# Side chains at the interface: a minibinder for a peptidase C39 domain

The surface covered by the binder lies on a bacterial peptidase C39 domain-containing protein and consists of two helical stretches and the loops that follow them. Its chemistry is mixed: nonpolar side chains sit among small polar ones, several lysines, a tyrosine and an aspartate.

Target sequence: MKPVVQEEKTGCGLACVATLAEVSYGAVKKSAYKLDISSKDPKLWSGTDHIRTLCATFGIKVAKSENLFQNWDQLPDCALLAIKWHKKKGIPFWHWTVFVREEKSCYVLDPKHNLKTNQRTDFGRVKPKWFIEVFP

The binder is a helical miniprotein of 77 residues.

Starting sequence: QSEREMLFDPDFIKIYRNLKAVDAKAGYDMLRGRMAKVLAKMSPEEIEAVLAEYGIDKEFMDDLRRAVQAEAEKEQQ

Predicted structure:
């Protein structure tokens, strides 16, 4: 699965949907516009409803709830991960990534701009809080 | 590019079908509301022409027509 790099500071959720749907970042942003979802809406990284709706616009089925991260072996083969989870003035926010397990490898697709690689295998440095399973 | 052209393109049909297929009611309702607001600014003839071009199924078309009528009544009041 190929990573899509976010094109806006607030665009990690849009980029993760683009990665899962195999479309451009701009295509997801256009879908968001049709649903009156601004790419700068904080609900894209401080809630799950917007990313779930955007996945649905591309026919991507995701789990109805989040599950706490236990370990990498117990992750489903495809998942949205919430990393860098923090509270600021009582409001939670995080960075979206996509976990993928293939026959011979697993990796994290991190949409963040200016990384050495957007396909990460440094699992000790990736600290997920919880995940949403993405179904085939 | 106008709001009409951005909302009513081949991708809106695909989005509608996908939202229905995964039972994403909140997204479906939001899409309907956005389209109804744009269509309510058009003449009845223009509305029917747009709906005929993008007709998906009778239930959605009937719901959208009702939403357009509701928006048009708000604009008059």

Each variant makes one replacement in the binder and is compared with the parent sequence, meaning the best design up to that point. All structures and binding outcomes here come from computational prediction, and none has been measured. The starting sequence has no reliably predicted position on the target, so its contacts cannot be described.

## 1. M30G

Replacing methionine with glycine in the binder's third helix is predicted to impair binding. Neither version is placed on the target with enough certainty to compare contacts. In general, glycine removes a packing surface and makes a helix more flexible, and either effect could contribute. The starting sequence remains the parent.

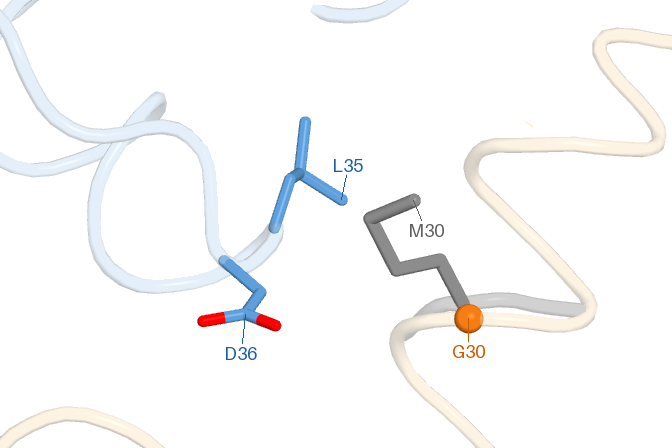
M30G is shown with the old side chain in gray, the new residue in orange, and target residues L35 and D36 in blue. Each close-up shows one of several predicted models, with close polar atoms joined by dashes; some don't hold up in repeat predictions, and the text doesn't count them.

## 2. L7E

L7E, in the first helix of the binder, gives a predicted loss. The binding geometry is uncertain before and after, so no particular contact accounts for it. Glutamate suits a helix reasonably well, which suggests that the cost lies in putting a charge where leucine offers a nonpolar surface. Leucine stays.

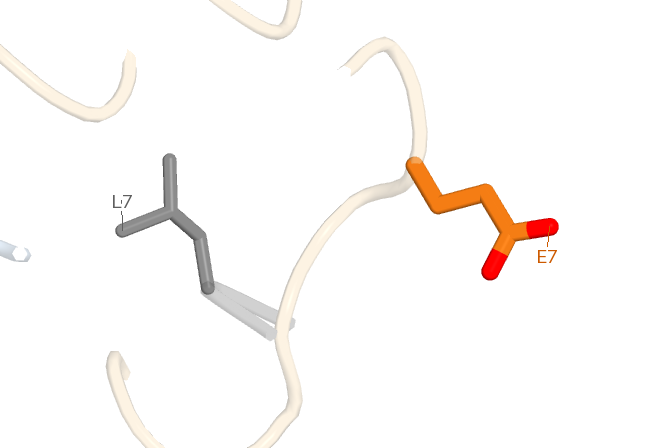
L7E is shown with the old binder laid onto the new pose and no target residue near enough to draw.

## 3. N18G

With glycine in place of asparagine in helix 2, the binder is predicted to bind more weakly. There are no dependable contacts to consult. The replacement removes an amide that can both donate and accept hydrogen bonds, and it may also loosen the helix. It is not kept.

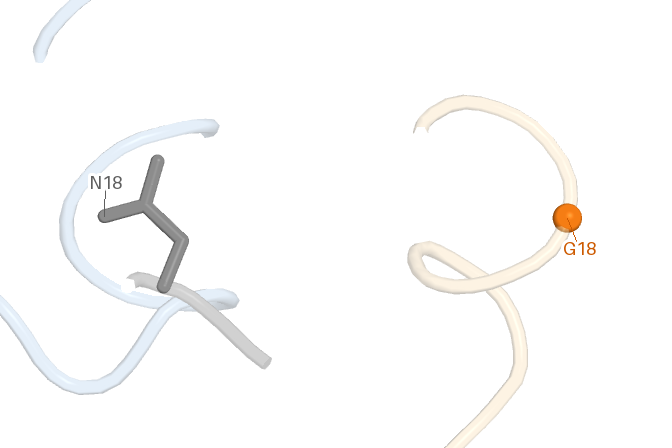
In this view of N18G, the old binder is superimposed on the new pose, with no target residue within drawing range.

## 4. N18Y

Tyrosine at the same binder position is expected to reduce affinity, and the placement on the target stays unresolved. Since both removing and enlarging the side chain are unfavorable, a reasonable inference is that the position suits a compact polar group. Asparagine is retained.

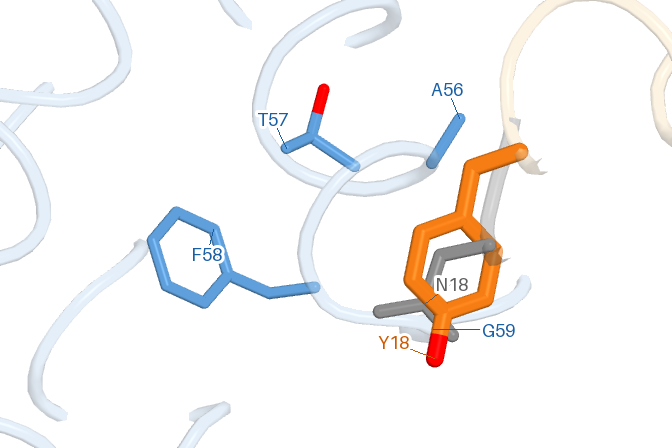
N18Y appears beside target residues A56, T57, F58 and G59.

## 5. L19D

The replacement L19D, one residue further along helix 2, is predicted to be harmful. Without a trustworthy model of either complex, the explanation rests on general chemistry. Aspartate is short, charged and a poor helix former, so it is unlikely to reproduce whatever packing leucine provides. The parent sequence is unchanged.

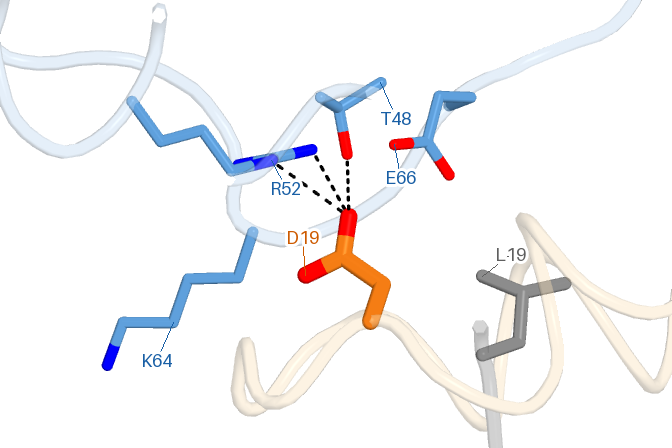
L19D is shown with target residues T48, R52, K64 and E66, the old binder being laid onto the new pose.

## 6. M30L

M30L brings a predicted loss, although it keeps this position in binder helix 3 hydrophobic. Contacts again offer no explanation, as neither complex is well defined. Leucine is branched and has less reach than the flexible methionine, so shape may matter here along with nonpolar character. Methionine stays.

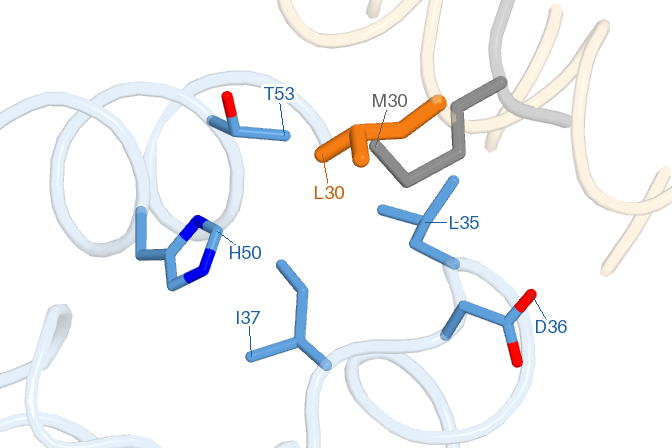
M30L is drawn with target residues L35, D36, I37, H50 and T53.

## 7. L19S

Serine in place of the binder's L19 is predicted to impair binding, and the variant has no settled position on the target. Serine is neutral, so charge cannot be the common reason that it and aspartate both fall short. The loss of leucine's nonpolar bulk from helix 2 fits both results. The starting sequence is still the parent.

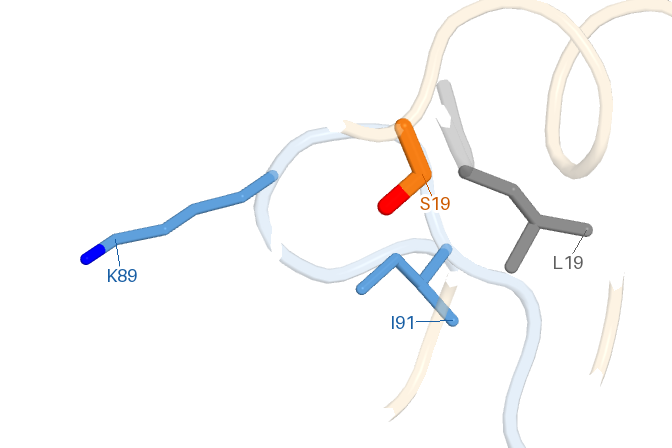
L19S is shown near target residues K89 and I91, with the old binder overlaid on the new pose.

## 8. A72K

Replacing alanine with lysine in the binder's fifth helix is predicted to improve binding. The binder now takes up a well-defined position on the target, yet its K72 makes no consistent contact there, so direct contacts do not explain the gain. An indirect effect on the helix or on the binder's charge distribution is possible. A72K is carried forward into the parent sequence.

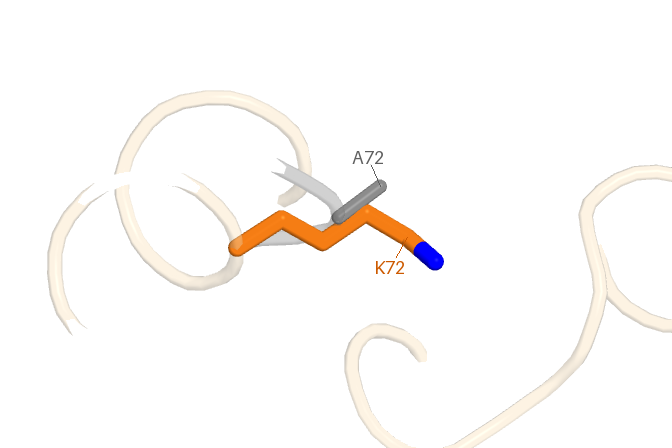
The close-up of A72K has no target residue near enough to be drawn.

## 9. D9Q

D9Q, in the loop between the binder's first two helices, produces a large predicted loss. In the parent sequence, D9 forms a salt bridge with target K34; with glutamine, the binder can no longer be placed reliably. Glutamine can form hydrogen bonds, but it is longer than aspartate and has no negative charge. The result suggests that a well-positioned carboxylate helps anchor this loop, and D9 is kept.

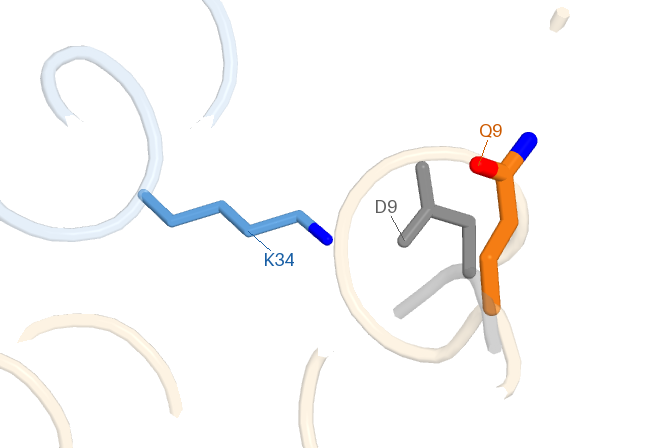
D9Q is shown together with target K34.

## 10. F12D

Aspartate in place of the binder's F12 is expected to reduce affinity sharply. This phenylalanine in helix 2 only grazes target K34, yet the variant has no clear binding geometry. So slight a contact hardly explains the size of the effect. The ring may support the binder's own fold, or a new charge may be poorly tolerated at this spot. The replacement is dropped.

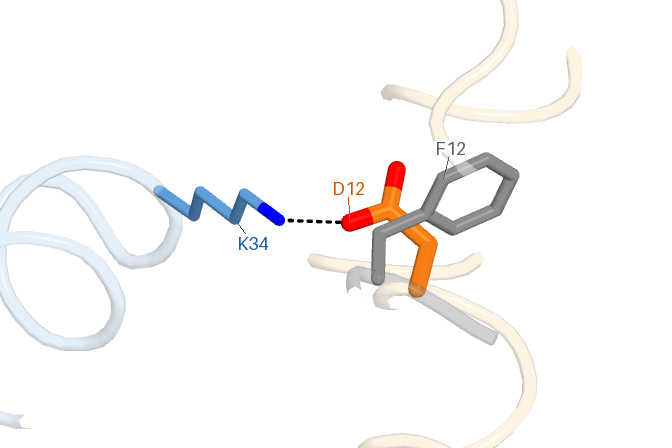
The view of F12D includes target residue K34.

## 11. I15K

The I15K variant is predicted to bind much more weakly. From binder helix 2, I15 rests against target S31, K34 and T57, spanning both helical stretches of the site. With lysine there, the arrangement of the complex becomes uncertain. A likely reason is that a positive charge enters a closely packed spot right beside the target's own K34. Isoleucine remains.

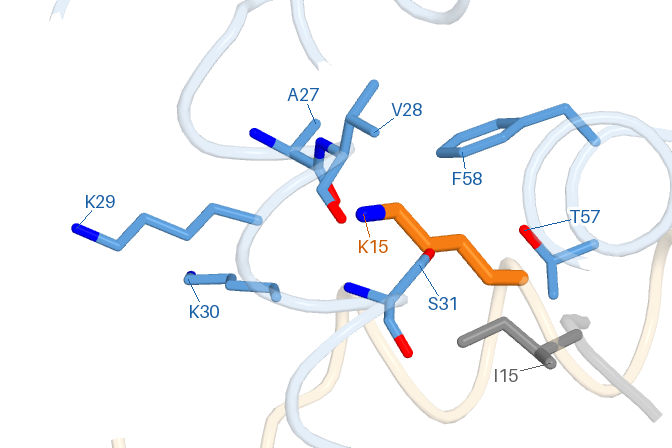
I15K is laid onto the earlier design's pose, among target residues that include K30, S31, T57 and F58.

## 12. M6Q

M6Q, in binder helix 1, is predicted to be very harmful. The parent's methionine lies against the target's Y33, while its backbone makes a hydrogen bond to target K34. No dependable contacts can be read for the variant. Glutamine has the same backbone groups and a similar length, which points to its polar tip as a poor substitute for methionine's thioether next to tyrosine. M6 is retained.

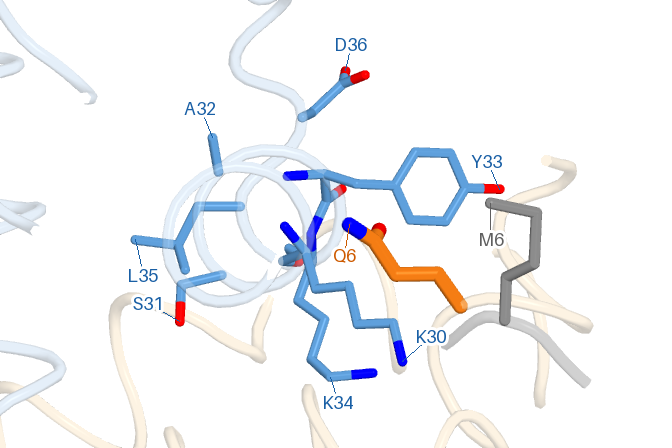
M6Q is superimposed on the earlier design's pose, with target residues K30 through D36 drawn.

## 13. L19F

A large predicted loss follows from L19F. In the parent sequence, this helix 2 leucine fits against target A56 and T57, whereas the phenylalanine variant has no convincing placement. Those small target side chains probably allow a close approach that a rigid ring would obstruct. Taken with the aspartate and serine variants, this suggests a need for a nonpolar side chain of about leucine's size. Leucine stays.

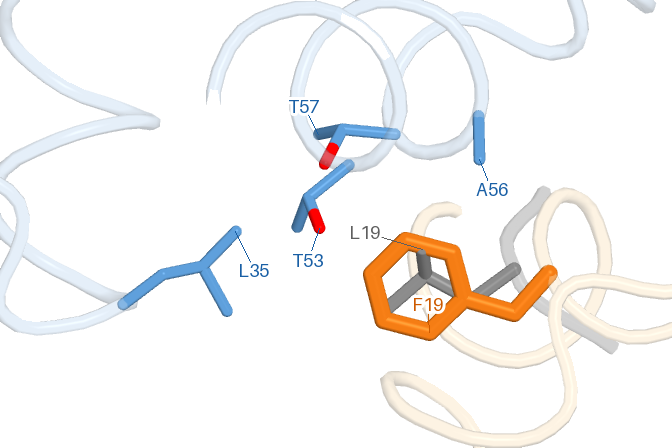
L19F is shown with target residues L35, T53, A56 and T57.

## 14. M30N

Asparagine at binder position 30 is predicted to impair binding severely. The parent's M30 reaches from helix 3 to target L35 and I37, and the replacement leaves the complex poorly defined. A short polar amide is an unlikely partner for these aliphatic side chains. Glycine and leucine also give predicted losses, in the starting background, so the patch seems to favor methionine's combination of length, flexibility and hydrophobicity. The parent sequence stands.

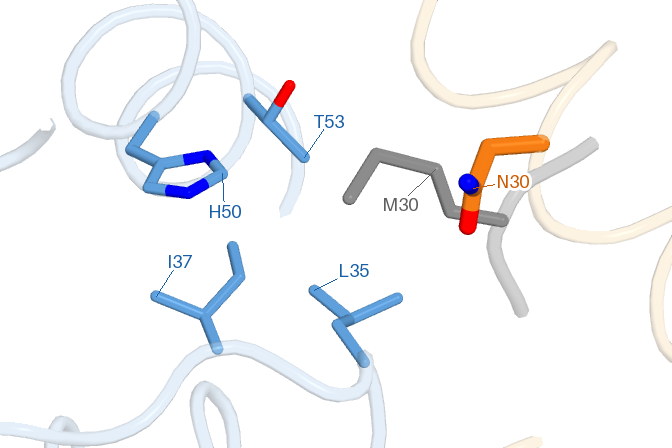
M30N appears alongside target residues L35, I37, H50 and T53.

## 15. M6F

With M6F in helix 1, the binder is predicted to bind far more weakly. The parent's packing against target Y33 and backbone hydrogen bond to target K34 give way to an uncertain placement. Aromatic rings can pair well with tyrosine, but only at a suitable distance and angle. As glutamine is also unfavorable here, the position appears to need a side chain that is both nonpolar and pliable. Methionine is kept.

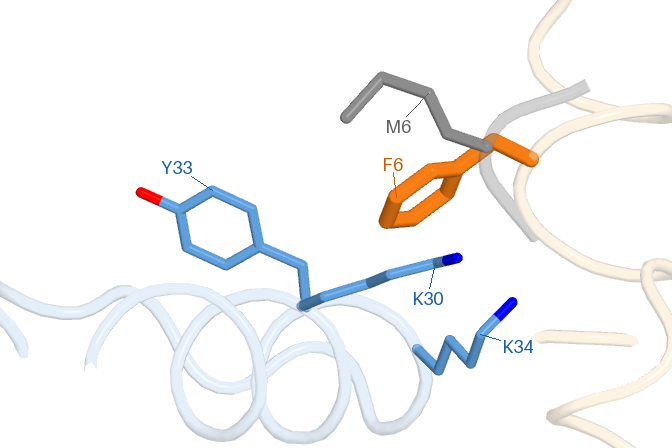
M6F is drawn with target residues K30, Y33 and K34.

## 16. E3Y

E3Y, near the start of binder helix 1, is expected to reduce affinity greatly. Glutamate makes only glancing contact with target Y33, and the tyrosine variant cannot be positioned with confidence. That contact alone does not account for the loss. Acidic residues often stabilize the first turn of a helix, and a bulky ring might crowd the edge of the interface, but both ideas are conjecture. E3 stays.

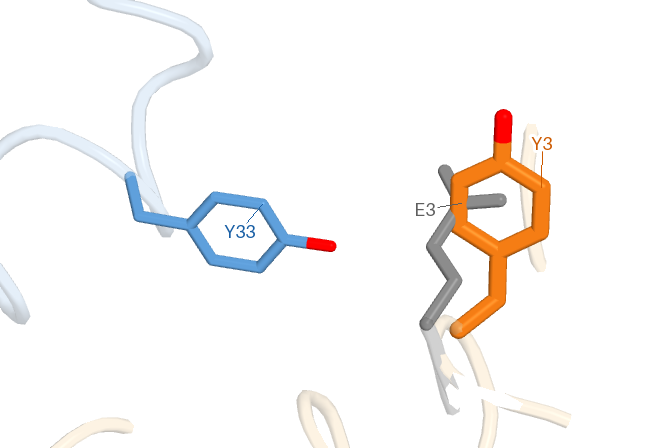
E3Y is shown near target Y33, with the variant laid onto the earlier design's pose.

## 17. E53Q

E53Q, in the binder's fourth helix, gives a large predicted gain. Neither glutamate nor glutamine has a lasting contact with the target at this position. The interface changes elsewhere, as binder K37 gains a salt bridge with target D36.

The replacement removes a negative charge while nearly preserving shape. One possible reading is that the altered electrostatics leave binder K37 freer to pair with the target, though the contacts do not establish this. E53Q joins A72K in the parent sequence.

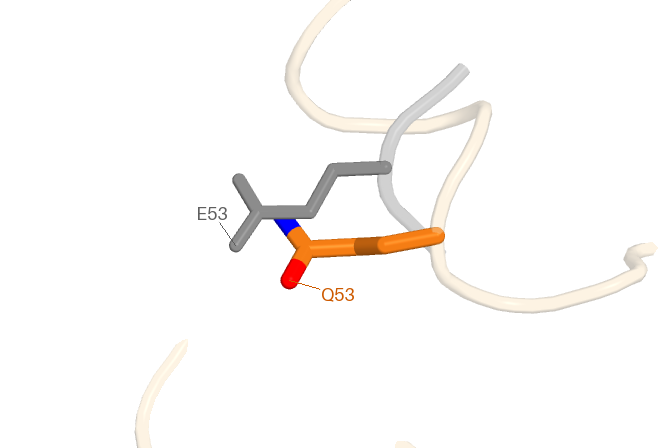
E53Q is shown with the old binder laid onto the new pose and no target residue close enough to appear.

## 18. V22M

The V22M variant is predicted to bind more tightly. Valine, in binder helix 2, sits against target A56, G59 and K61, and methionine keeps the same partners. Any advantage therefore probably lies in the quality of the fit. A longer, flexible side chain may lie more closely over the glycine backbone and the aliphatic part of the lysine, and methionine also suits a helix better than β-branched valine. V22M is carried forward.

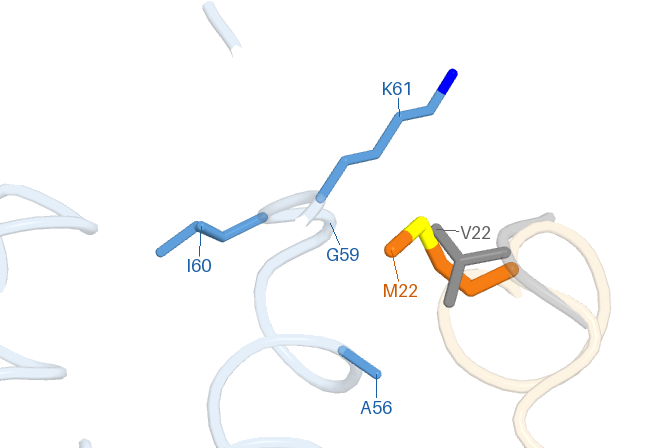
V22M is shown with target residues A56, G59, I60 and K61.

## 19. D9E

Lengthening the binder's loop aspartate to glutamate is predicted to be strongly harmful. E9 still forms the salt bridge with target K34, but binder R34 loses its hydrogen bond to the backbone of target Y33. The extra methylene may preserve the ion pair at the price of shifting the neighboring interface. Together with D9Q, this suggests that charge alone is insufficient and that aspartate's short reach matters. The replacement is not kept.

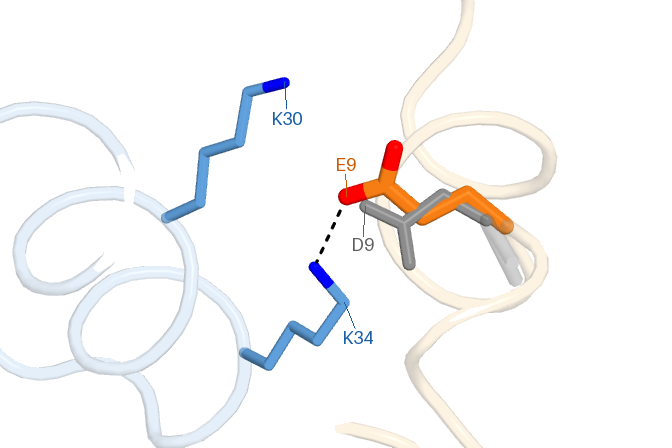
D9E is drawn with target residues K30 and K34.

## The best-ranked design

The best design of the series is A72K+E53Q+V22M. It is predicted to bind far more tightly than the starting sequence, and its interface is modelled with confidence.

Final sequence: QSEREMLFDPDFIKIYRNLKAMDAKAGYDMLRGRMAKVLAKMSPEEIEAVLAQYGIDKEFMDDLRRAVQAEKEKEQQ

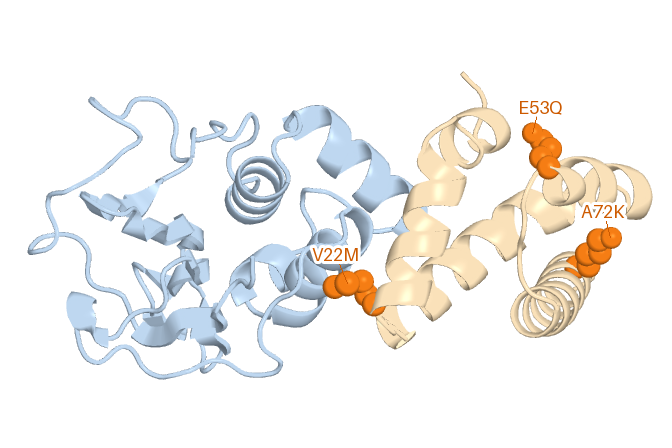
The whole final complex shows the target in pale blue and the binder in pale orange, with the side chains from A72K+E53Q+V22M as orange spheres.

## What this target wants from a binder

The predictions favor closely fitted, nonaromatic hydrophobic side chains across three binder helices. From helix 1, M6 meets target Y33 and L7 meets target K34. From helix 2, I15 spans target S31, K34 and T57, L19 covers target A56 and T57, and position 22 lies over target A56, G59 and K61, where methionine is preferred to valine. From helix 3, M30 reaches target L35 and I37, while L31 rests on target K34 and L35.

Around this packing, the modelled interface uses polar groups of the right length. The binder's short D9 pairs with target K34, and its compact N18 hydrogen-bonds to the backbone of target T57. Binder R34 and K37 supply positive charge to target D36, with R34 also hydrogen-bonding to target Y33. The roles of binder L31, R34 and K37 rest on modelled contacts alone, since no variant replaces them.

The predictions disfavor polar or charged replacements at the hydrophobic positions, glycine at binder positions 18 and 30, and new aromatic rings at 3, 6, 18 and 19. Even the conservative D9E and M30L give predicted losses, as do the replacements tried at the binder's lightly touching E3 and F12. Away from the interface, the predictions favor binder Q53 and K72, each of which makes the net charge more positive, although their contacts do not show why they help.